# Editing a nanobody against an AbrB/MazE/SpoVT family protein

The starting design is a 124-residue nanobody (VHH) modelled against an AbrB/MazE/SpoVT family DNA-binding domain-containing protein from Bacteroidota. Every structure and outcome here is computed, and none is measured.

Target sequence: MKIRISGNSVRLRLSQSEVLHFVSQGLVSDECHFGNEKLTYQIAQYNGNEIVASLTGQTISVQVPENLAAHWDTDTRVGFDGRMANGLFILIEKDFQCLKPRPNEDESDLFPNPQAECGDHD

Starting nanobody: QVQLVESGGGLVQPGGSLRLSCAASGFTFSNYYMAWFRQAPGKEREGVSWLSLSGAYATYVDSVKDRFTISRHNANNTVYLQMNMLKPEDTAIYYCAALFSYDGLDDEDYYDYWGQGTQVTVSS

Predicted starting complex, target first:
């Protein structure tokens, strides 16, 4: 799972297997290790009405309403976004293959890019 | 066929207001980031404003901050740019653009679809 923090914003990108796990199990978590300490970042389904995020200790938690998360693994939605009252922007996306693949990046578990189906190559 | 069609441009006096509209068709509008770009005569095209998939979050180039407001109505496949307190330096062709959800939001080379542009002229 990829995380990007830029100013007052948090962005998560999930691979195909991570989206499937999030929808079916309700939680995807990942870690970044700083020696003896770690940053945890996670996305969870919850019984609420809004996309929210929190920082508790060294854990970034993003919560998505269950009804919004339902069927995301099989439908065409690319993601969700929301904004908290404090101005925090939250974006959650399917992680799509690049049109120009990066060297040494494994994209085999990423979503097919719909632009790769466009063009005059008949 | 994918189309982005801008409208609402024209001639306005300094301090005036215009509202640009961009009607989208031929793609799933709610799956695309929407942006406005502009190109002044003899200048490179520059980003003006960027809008999230739901419209919940917008960013602006510093020169238009607090004067311009981007919005979208996903049910009508339309993005808007409200331009207030217009200045002569806002004179440009304004383009609507759509980006599929990935990195490159601030890089025009990554934008998938472009409109033909609408002329905005700010002159006394």
């Amino acid at each position: 799972m990829k995380i990007r923090i830029s100013g007052n914003s948090v962005r998560l990108r999930l691979s195909q297997s991570e989206v499937l796990h999030f929808v079916s199990q309700g939680l995807v978590s990942d870690e970044c290790h700083f020696g003896n300490e770690k940053l945890t970042y996670q996305i969870a389904q919850y019984n609420g009405n809004e996309i929210v995020a929190s920082l508790t200790g060294q854990t970034i938690s993003v919560q998505v309403p269950e009804n919004l998360a339902a069927h995301w693994d099989t439908d065409t939605r690319v993601g969700f976004d929301g904004r908290m009252a404090n101005g925090l922007f939250i974006l959650i996306e399917k992680d799509f293959q690049c049109l120009k693949p990066r060297p040494n990046e494994d994209e085999s578990d990423l979503f097919p890019n719909p632009q790769a189906e466009c063009g005059d190559h008949d | 066929q994918v189309q982005l069609v801008e409208s609402g441009g024209g001639l306005v006096q300094p301090g005036g207001s215009l509202r640009l509209s961009c009607a989208a068709s031929g793609f799933t509008f709610s799956n695309y980031y929407m942006a406005w770009f502009r190109q002044a005569p003899g200048k490179e095209r520059e980003g003006v404003s960027w809008l999230s998939l739901s419209g919940a979050y917008a960013t602006y180039v510093d020169s238009v901050k607090d004067r311009f407001t981007i919005s979208r109505h996903n049910a009508n496949n339309t993005v808007y740019l409200q331009m207030n307190m217009l200045k002569p330096e806002d004179t440009a062709i304004y383009y609507c653009a759509a980006l599929f959800s990935y990195d490159g939001l601030d890089d025009e080379d990554y934008y998938d679809y472009w409109g033909q542009g609408t002329q905005v002229t700010v002159s006394s």

Numbering runs sequentially along each chain and follows no antibody scheme. All three of the nanobody's binding loops meet the target. CDR1 reaches target Thr76, Val78, Leu91 and Gln115, while CDR2 lies against target Asp81 and Phe89. In CDR3, Phe100 rests among nonpolar target side chains, and Asp103 pairs with target Arg4 and Arg13.

Each trial edits the best design so far, called the reference, and is compared with it.

## Trial 1: Ser101Asp

Next to the reference, the Ser101Asp variant is predicted to bind the target far better. Neither serine nor aspartate makes a steady target contact from this CDR3 position, so direct contacts do not explain the gain. The added negative charge may suit the target arginines beside the loop. Asp101 is carried forward.

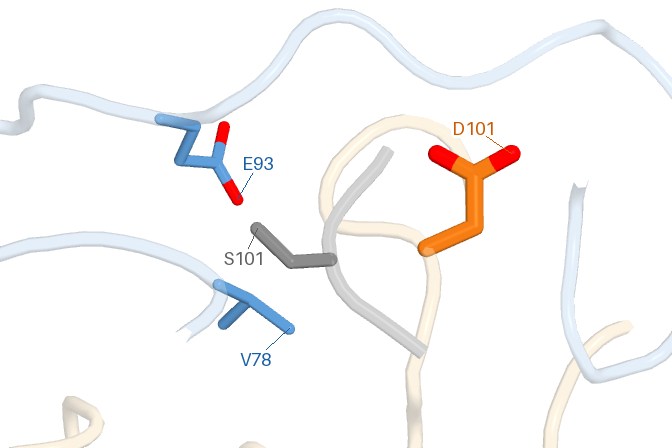
Ser101Asp near target Val78 and Glu93, with the old side chain in gray, the new one in orange and target residues in blue. Only one of the repeated predictions is pictured each time, with dashes for its possible hydrogen bonds; a bond that most other predictions lack is treated as absent in the text.

## Trial 2: Asn31Leu

After Asn31Leu, the binder is expected to bind much more loosely. In CDR1, Asn31 hydrogen-bonds to the backbone of target Thr76 and Val78 and also leans against Val78. The variant has no reliable placement on the target. Leucine is similar in size but lacks the amide, which suggests that those bonds matter. Asn31 stays.

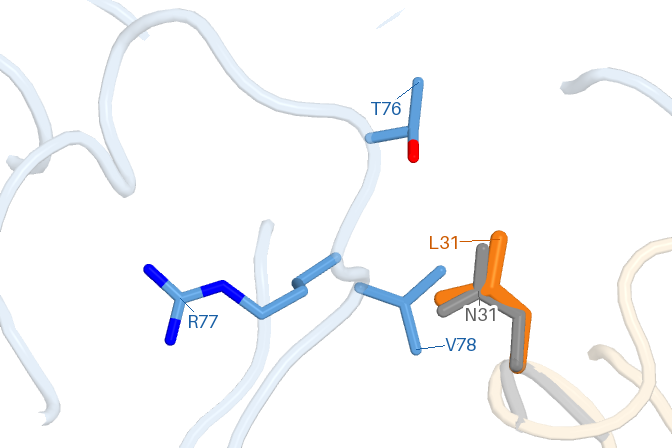
Asn31Leu, overlaid on the earlier pose, with target Thr76, Arg77 and Val78.

## Trial 3: Ala56Asp/Phe100Pro

Set against the reference, Ala56Asp/Phe100Pro has far inferior predicted binding. Ala56 in CDR2 only grazes target Asp81 and Arg83, whereas Phe100 nestles against target Val78, Phe96, Pro114 and Gln115. No dependable binding arrangement emerges for the variant. Proline removes the aromatic ring and constrains the backbone, and the new aspartate could repel target Asp81. Either edit may be responsible, and both are dropped.

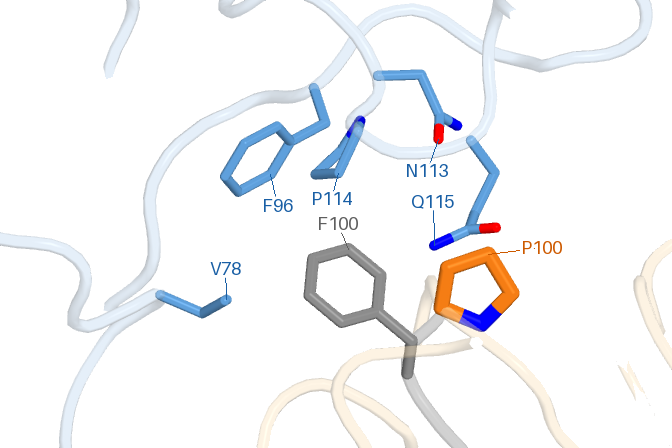
Phe100Pro with target Val78, Phe96, Asn113, Pro114 and Gln115.

## Trial 4: Asn31Leu/Asp103Ile

Asn31Leu/Asp103Ile is predicted to be highly detrimental to binding. In the reference, Asp103 forms salt bridges with target Arg4, Arg11 and Arg13. Isoleucine cannot form these, leucine cannot supply the hydrogen bonds of Asn31, and the variant's position is uncertain. Because Asn31Leu alone already causes a large loss, the cost of replacing Asp103 remains unknown. Neither edit is kept.

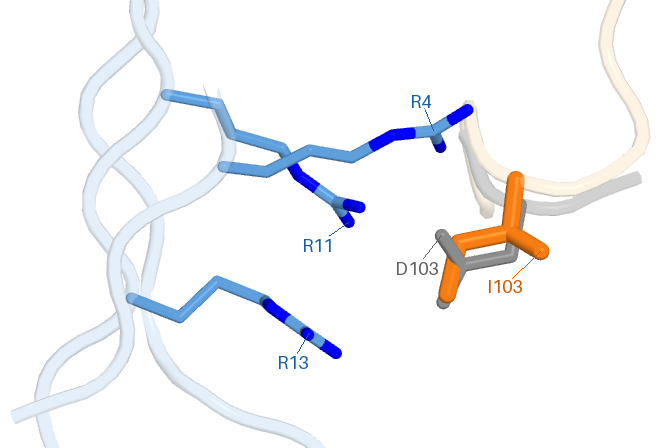
Asp103Ile, overlaid on the earlier pose, with target Arg4, Arg11 and Arg13.

## Trial 5: Ser54Val

With Ser54Val, the binder is predicted to grip the target much less well. Ser54 in CDR2 hydrogen-bonds to target Asp81 through both backbone and side chain. Valine puts a branched, nonpolar group where a hydroxyl meets a carboxylate, a likely reason that the variant finds no convincing fit. Ser54 stays.

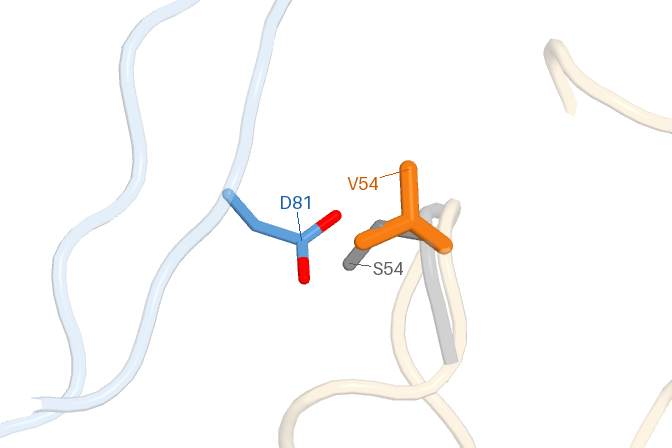
Ser54Val beside target Asp81.

## Trial 6: Tyr32Gln/Tyr33Gln

In predicted binding, Tyr32Gln/Tyr33Gln makes the binder far inferior to the reference. In CDR1, Tyr32 hydrogen-bonds to target Gln115, and Tyr33 lies against target Leu91 while bonding to Glu93. The variant cannot be placed with confidence. Glutamine can form hydrogen bonds but probably cannot match a ring's reach and flat surface. The two effects cannot be separated, and both tyrosines remain.

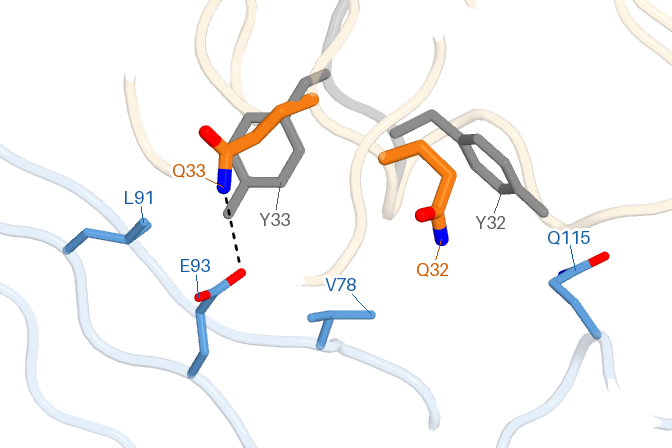
Tyr32Gln/Tyr33Gln with target Val78, Leu91, Glu93 and Gln115.

## Trial 7: Phe100Leu/Asp112Thr

Next to the reference, the Phe100Leu/Asp112Thr variant is predicted to bind far worse. Leu100 keeps target Pro114 and Gln115 but loses Val78 and Phe96. Further along CDR3, Thr112 only brushes target Gln115, against which Asp112 rests. Binder Trp50 also loses contact with target Phe89. The interface appears to loosen in several places, with neither edit isolated as the cause. Both are discarded.

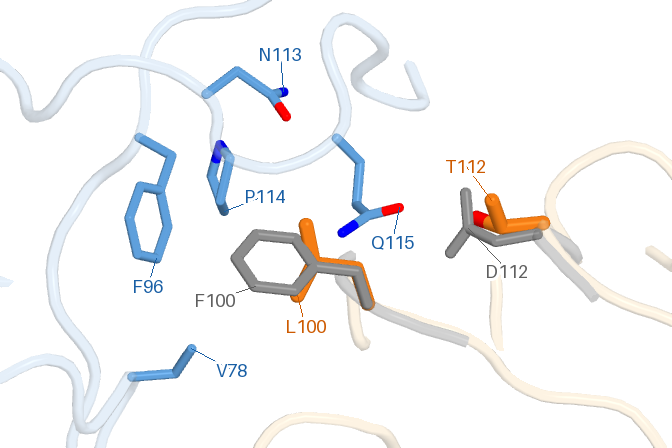
Phe100Leu/Asp112Thr with target Val78, Phe96, Asn113, Pro114 and Gln115.

## Trial 8: Leu53Lys

After Leu53Lys, the binder is expected to bind much more loosely. Leu53 in CDR2 hydrogen-bonds to target Asp81 through its backbone, which lysine could also do, yet the variant has no reliable placement. That contact therefore does not explain the loss. Leu53 touches target Val78 in the starting design, so a charge may be poorly accommodated here. Leu53 stays.

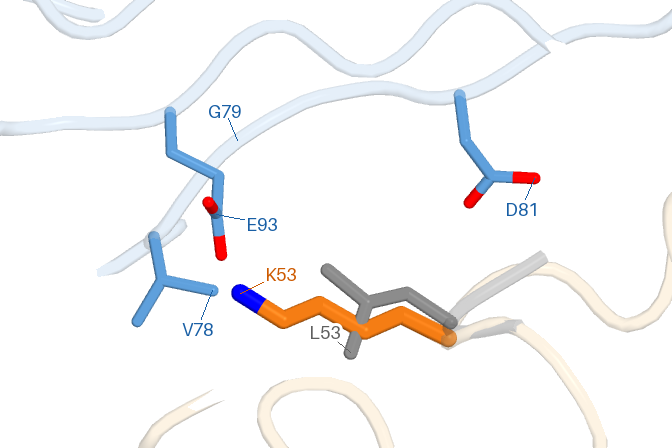
Leu53Lys, overlaid on the earlier pose, with target Val78, Gly79, Asp81 and Glu93.

## Trial 9: Tyr33Gly

Set against the reference, Tyr33Gly shows far inferior computed binding. Glycine removes both the ring that covers target Leu91 and the hydroxyl that bonds to target Glu93, and it makes the backbone more flexible. No trustworthy complex results. The side chain seems important, although this edit cannot show which part of it counts. Tyr33 stays.

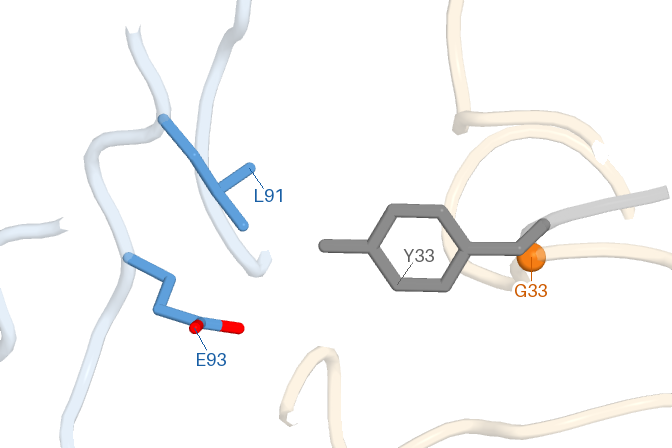
Tyr33Gly with target Leu91 and Glu93.

## Trial 10: Tyr102Gln

Tyr102Gln is predicted to be strongly detrimental to binding. Tyr102 in CDR3 lies against target Arg11, Phe89 and Leu91, where charged and nonpolar surfaces meet. With glutamine, the binder's position becomes uncertain. The flexible side chain may give up the ring's contacts without placing its amide where it can compensate. The edit is dropped.

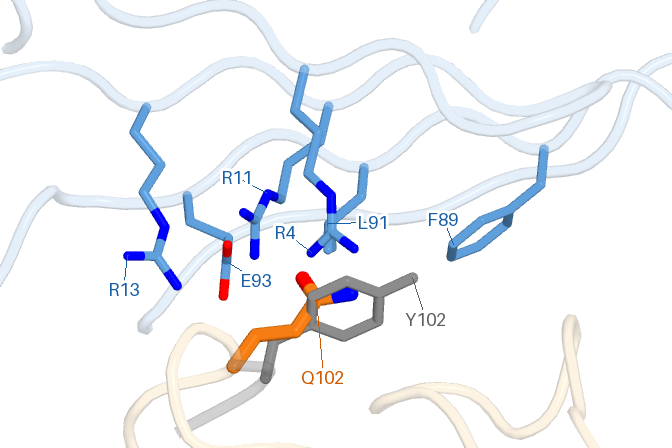
Tyr102Gln with target Arg4, Arg11, Arg13, Phe89, Leu91 and Glu93.

## Trial 11: Phe100His

With Phe100His, the modelled grip on the target is much weaker. Histidine keeps target Pro114 and Gln115 and adds a hydrogen bond to target Asn113, but it loses Val78 and Phe96. The new bond apparently cannot repay the nonpolar contact that the smaller, more polar ring gives up. Phe100 stays.

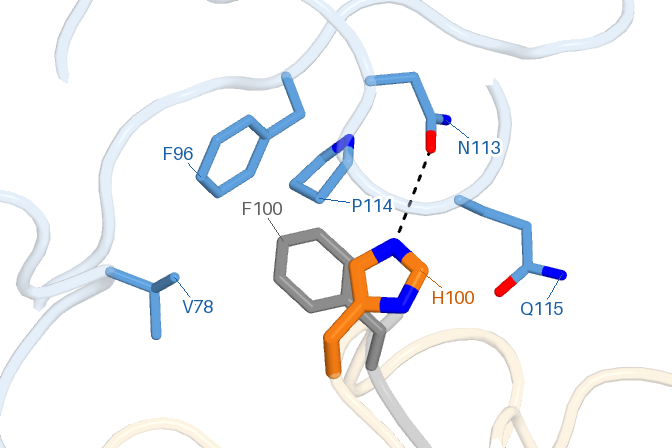
Phe100His with target Val78, Phe96, Asn113, Pro114 and Gln115.

## Trial 12: Tyr102Ser

In predicted binding, Tyr102Ser makes the binder superior to the reference. Serine trades the ring's contacts with target Arg11, Phe89 and Leu91 for hydrogen bonds to target Arg11, Arg13 and Glu93. Since glutamine fares badly here, polarity alone is not enough. A short side chain probably fits among these charged groups where a longer, flexible one does not. Ser102 joins Asp101 in the reference.

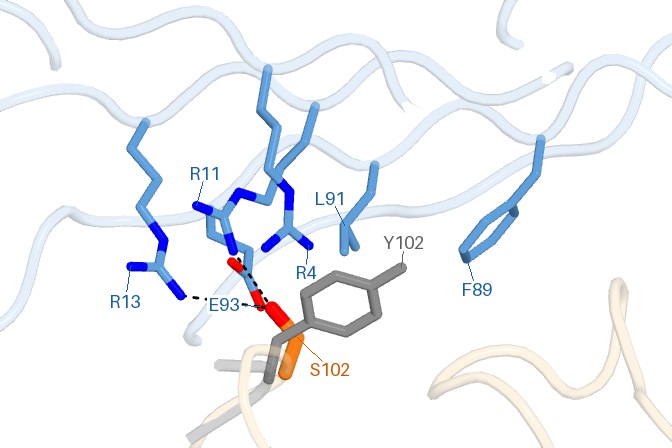
Tyr102Ser with target Arg4, Arg11, Arg13, Phe89, Leu91 and Glu93.

## Trial 13: Ser102Trp/Asp112Leu

Next to the reference, the Ser102Trp/Asp112Leu variant is predicted to bind far worse. Trp102 loses the serine's hydrogen bonds and only skims target Arg11, Leu91 and Glu93, while Leu112 still rests against target Gln115. Target Lys100 gains salt bridges with binder Asp107 and Asp109 and contact with binder Tyr110, but binder Tyr57 parts from target Arg83. The bulky ring may shift the binder, though the edits are not separated. Neither is kept.

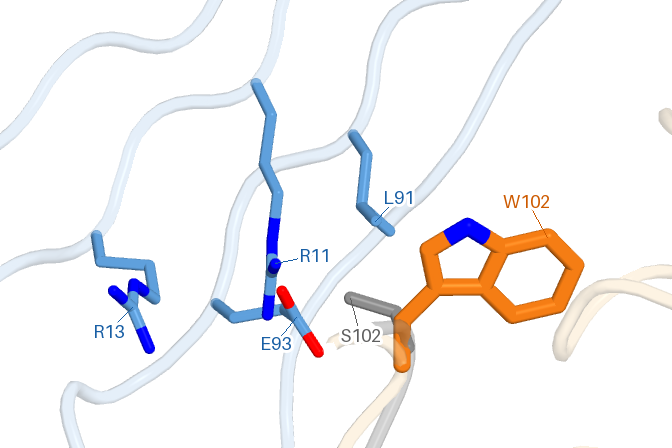
Ser102Trp with target Arg11, Arg13, Leu91 and Glu93.

## Trial 14: Ser102Phe/Asp103Asn

After Ser102Phe/Asp103Asn, the binder is expected to bind much more loosely. Phenylalanine removes the hydroxyl that bonds to target Arg11, Arg13 and Glu93. Asparagine keeps the shape of Asp103 but loses the charge that pairs with target Arg4, Arg11 and Arg13. The variant has no dependable fit, plausibly because both edits weaken the same polar network. Both are discarded.

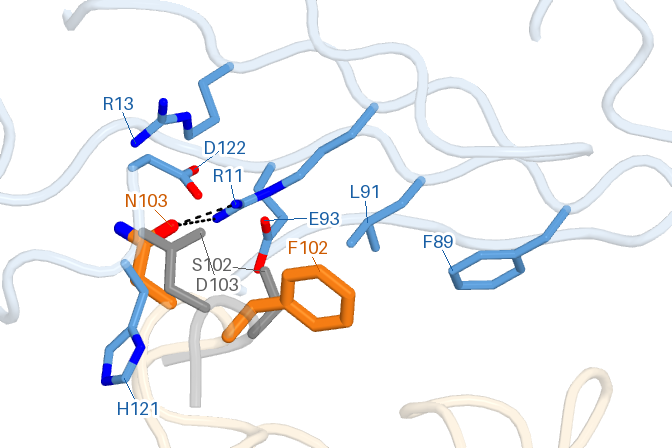
Ser102Phe/Asp103Asn with target Arg11, Arg13, Phe89, Leu91, Glu93, His121 and Asp122.

## Trial 15: Phe100Leu

Set against the reference, Phe100Leu alone has inferior predicted binding. Phe100 spans target Val78, Phe96 and Pro114, whereas leucine reaches only Pro114. Being nonpolar seems insufficient without the ring's breadth. The loss is less severe than in trial 7, but the reference has changed, so the difference cannot simply be assigned to Asp112Thr. Phe100 stays.

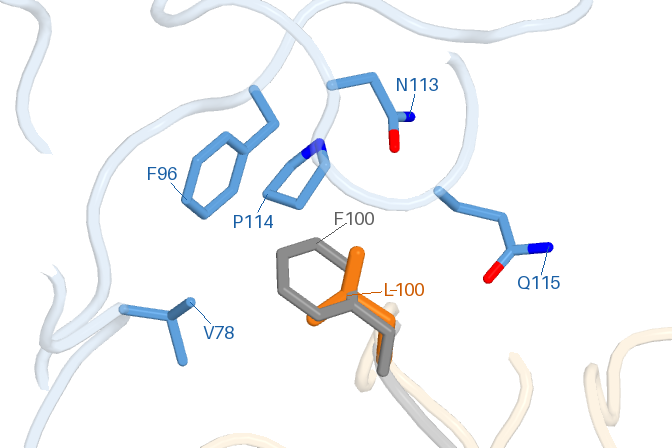
Phe100Leu with target Val78, Phe96, Asn113, Pro114 and Gln115.

## Trial 16: Leu53Lys

Leu53Lys, now made alongside Ser102, is predicted to be highly detrimental to binding. As in trial 8, the leucine's backbone bonds to target Asp81, and the lysine variant cannot be placed reliably. The repeat suggests that a nearby acidic residue is not enough to make a positive charge welcome. Leu53 stays.

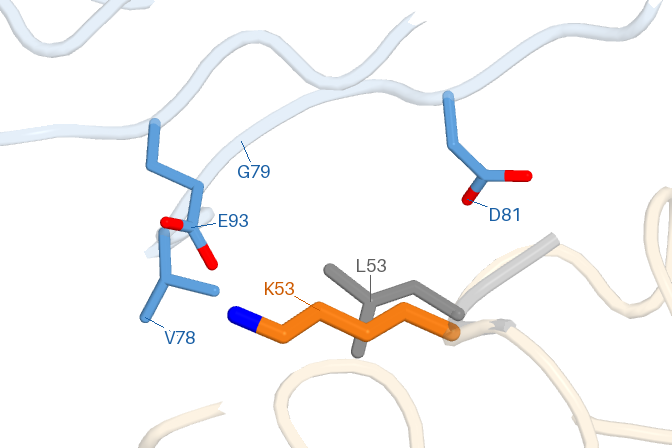
Leu53Lys, overlaid on the earlier pose, with target Val78, Gly79, Asp81 and Glu93.

## Trial 17: Tyr33Phe/Asp107Asn

With Tyr33Phe/Asp107Asn, the binder is predicted to grip the target better. Phe33 keeps the contact with target Leu91 and gives up the hydrogen bond to target Glu93. Position 107 in CDR3 makes no steady target contact before or after. The contacts do not explain the gain, and neither edit can take sole credit. Together with Tyr33Gly, however, the result suggests that the ring matters more than its hydroxyl. Both edits are carried forward.

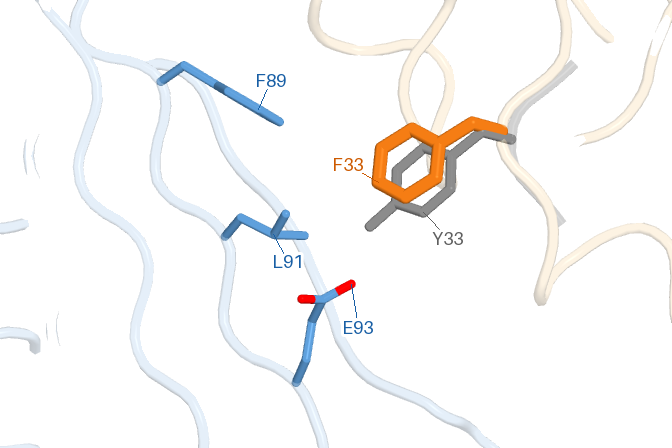
Tyr33Phe with target Phe89, Leu91 and Glu93.

## The resulting design

The best design overall is Tyr33Phe/Ser101Asp/Tyr102Ser/Asp107Asn. It is predicted to bind far better than the starting nanobody, and its interface is modelled with confidence. In this complex, Asp101 forms a salt bridge with target Arg13, and Asp103 reaches target Arg102 as well as Arg4, Arg11 and Arg13.

Final nanobody: QVQLVESGGGLVQPGGSLRLSCAASGFTFSNYFMAWFRQAPGKEREGVSWLSLSGAYATYVDSVKDRFTISRHNANNTVYLQMNMLKPEDTAIYYCAALFDSDGLDNEDYYDYWGQGTQVTVSS

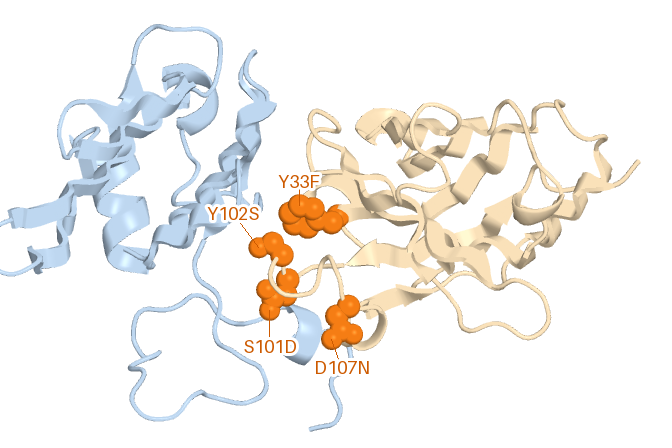
The final complex, with the target in pale blue, the binder in pale orange and the side chains that differ from the start as orange spheres.

## What this target wants from a binder

Facing the target's arginine cluster and Glu93, the predictions favor a short acidic and polar stretch: binder Asp101, Ser102 and Asp103. The case for Asp103 rests mainly on its salt bridges, since it is never edited alone.

Against the nonpolar surfaces, they favor aromatic rings. Binder Phe100 spans target Val78, Phe96 and Pro114, and a ring at binder position 33 covers target Leu91. Binder Trp50 and Tyr57, neither of them edited, lie against target Phe89.

Elsewhere they favor compact hydrogen-bonding side chains, with binder Asn31 at the backbone of target Thr76 and Val78, and binder Ser52 and Ser54 at target Asp81. Binder Tyr32 and Tyr113 add bonds to target Gln115.

The predictions argue against nonpolar replacements at binder positions 31 and 54, lysine at 53, glycine at 33, leucine or histidine at 100, and glutamine at 102. Replacing Ser102 with a large ring also looks unfavorable, although that evidence comes only from paired edits.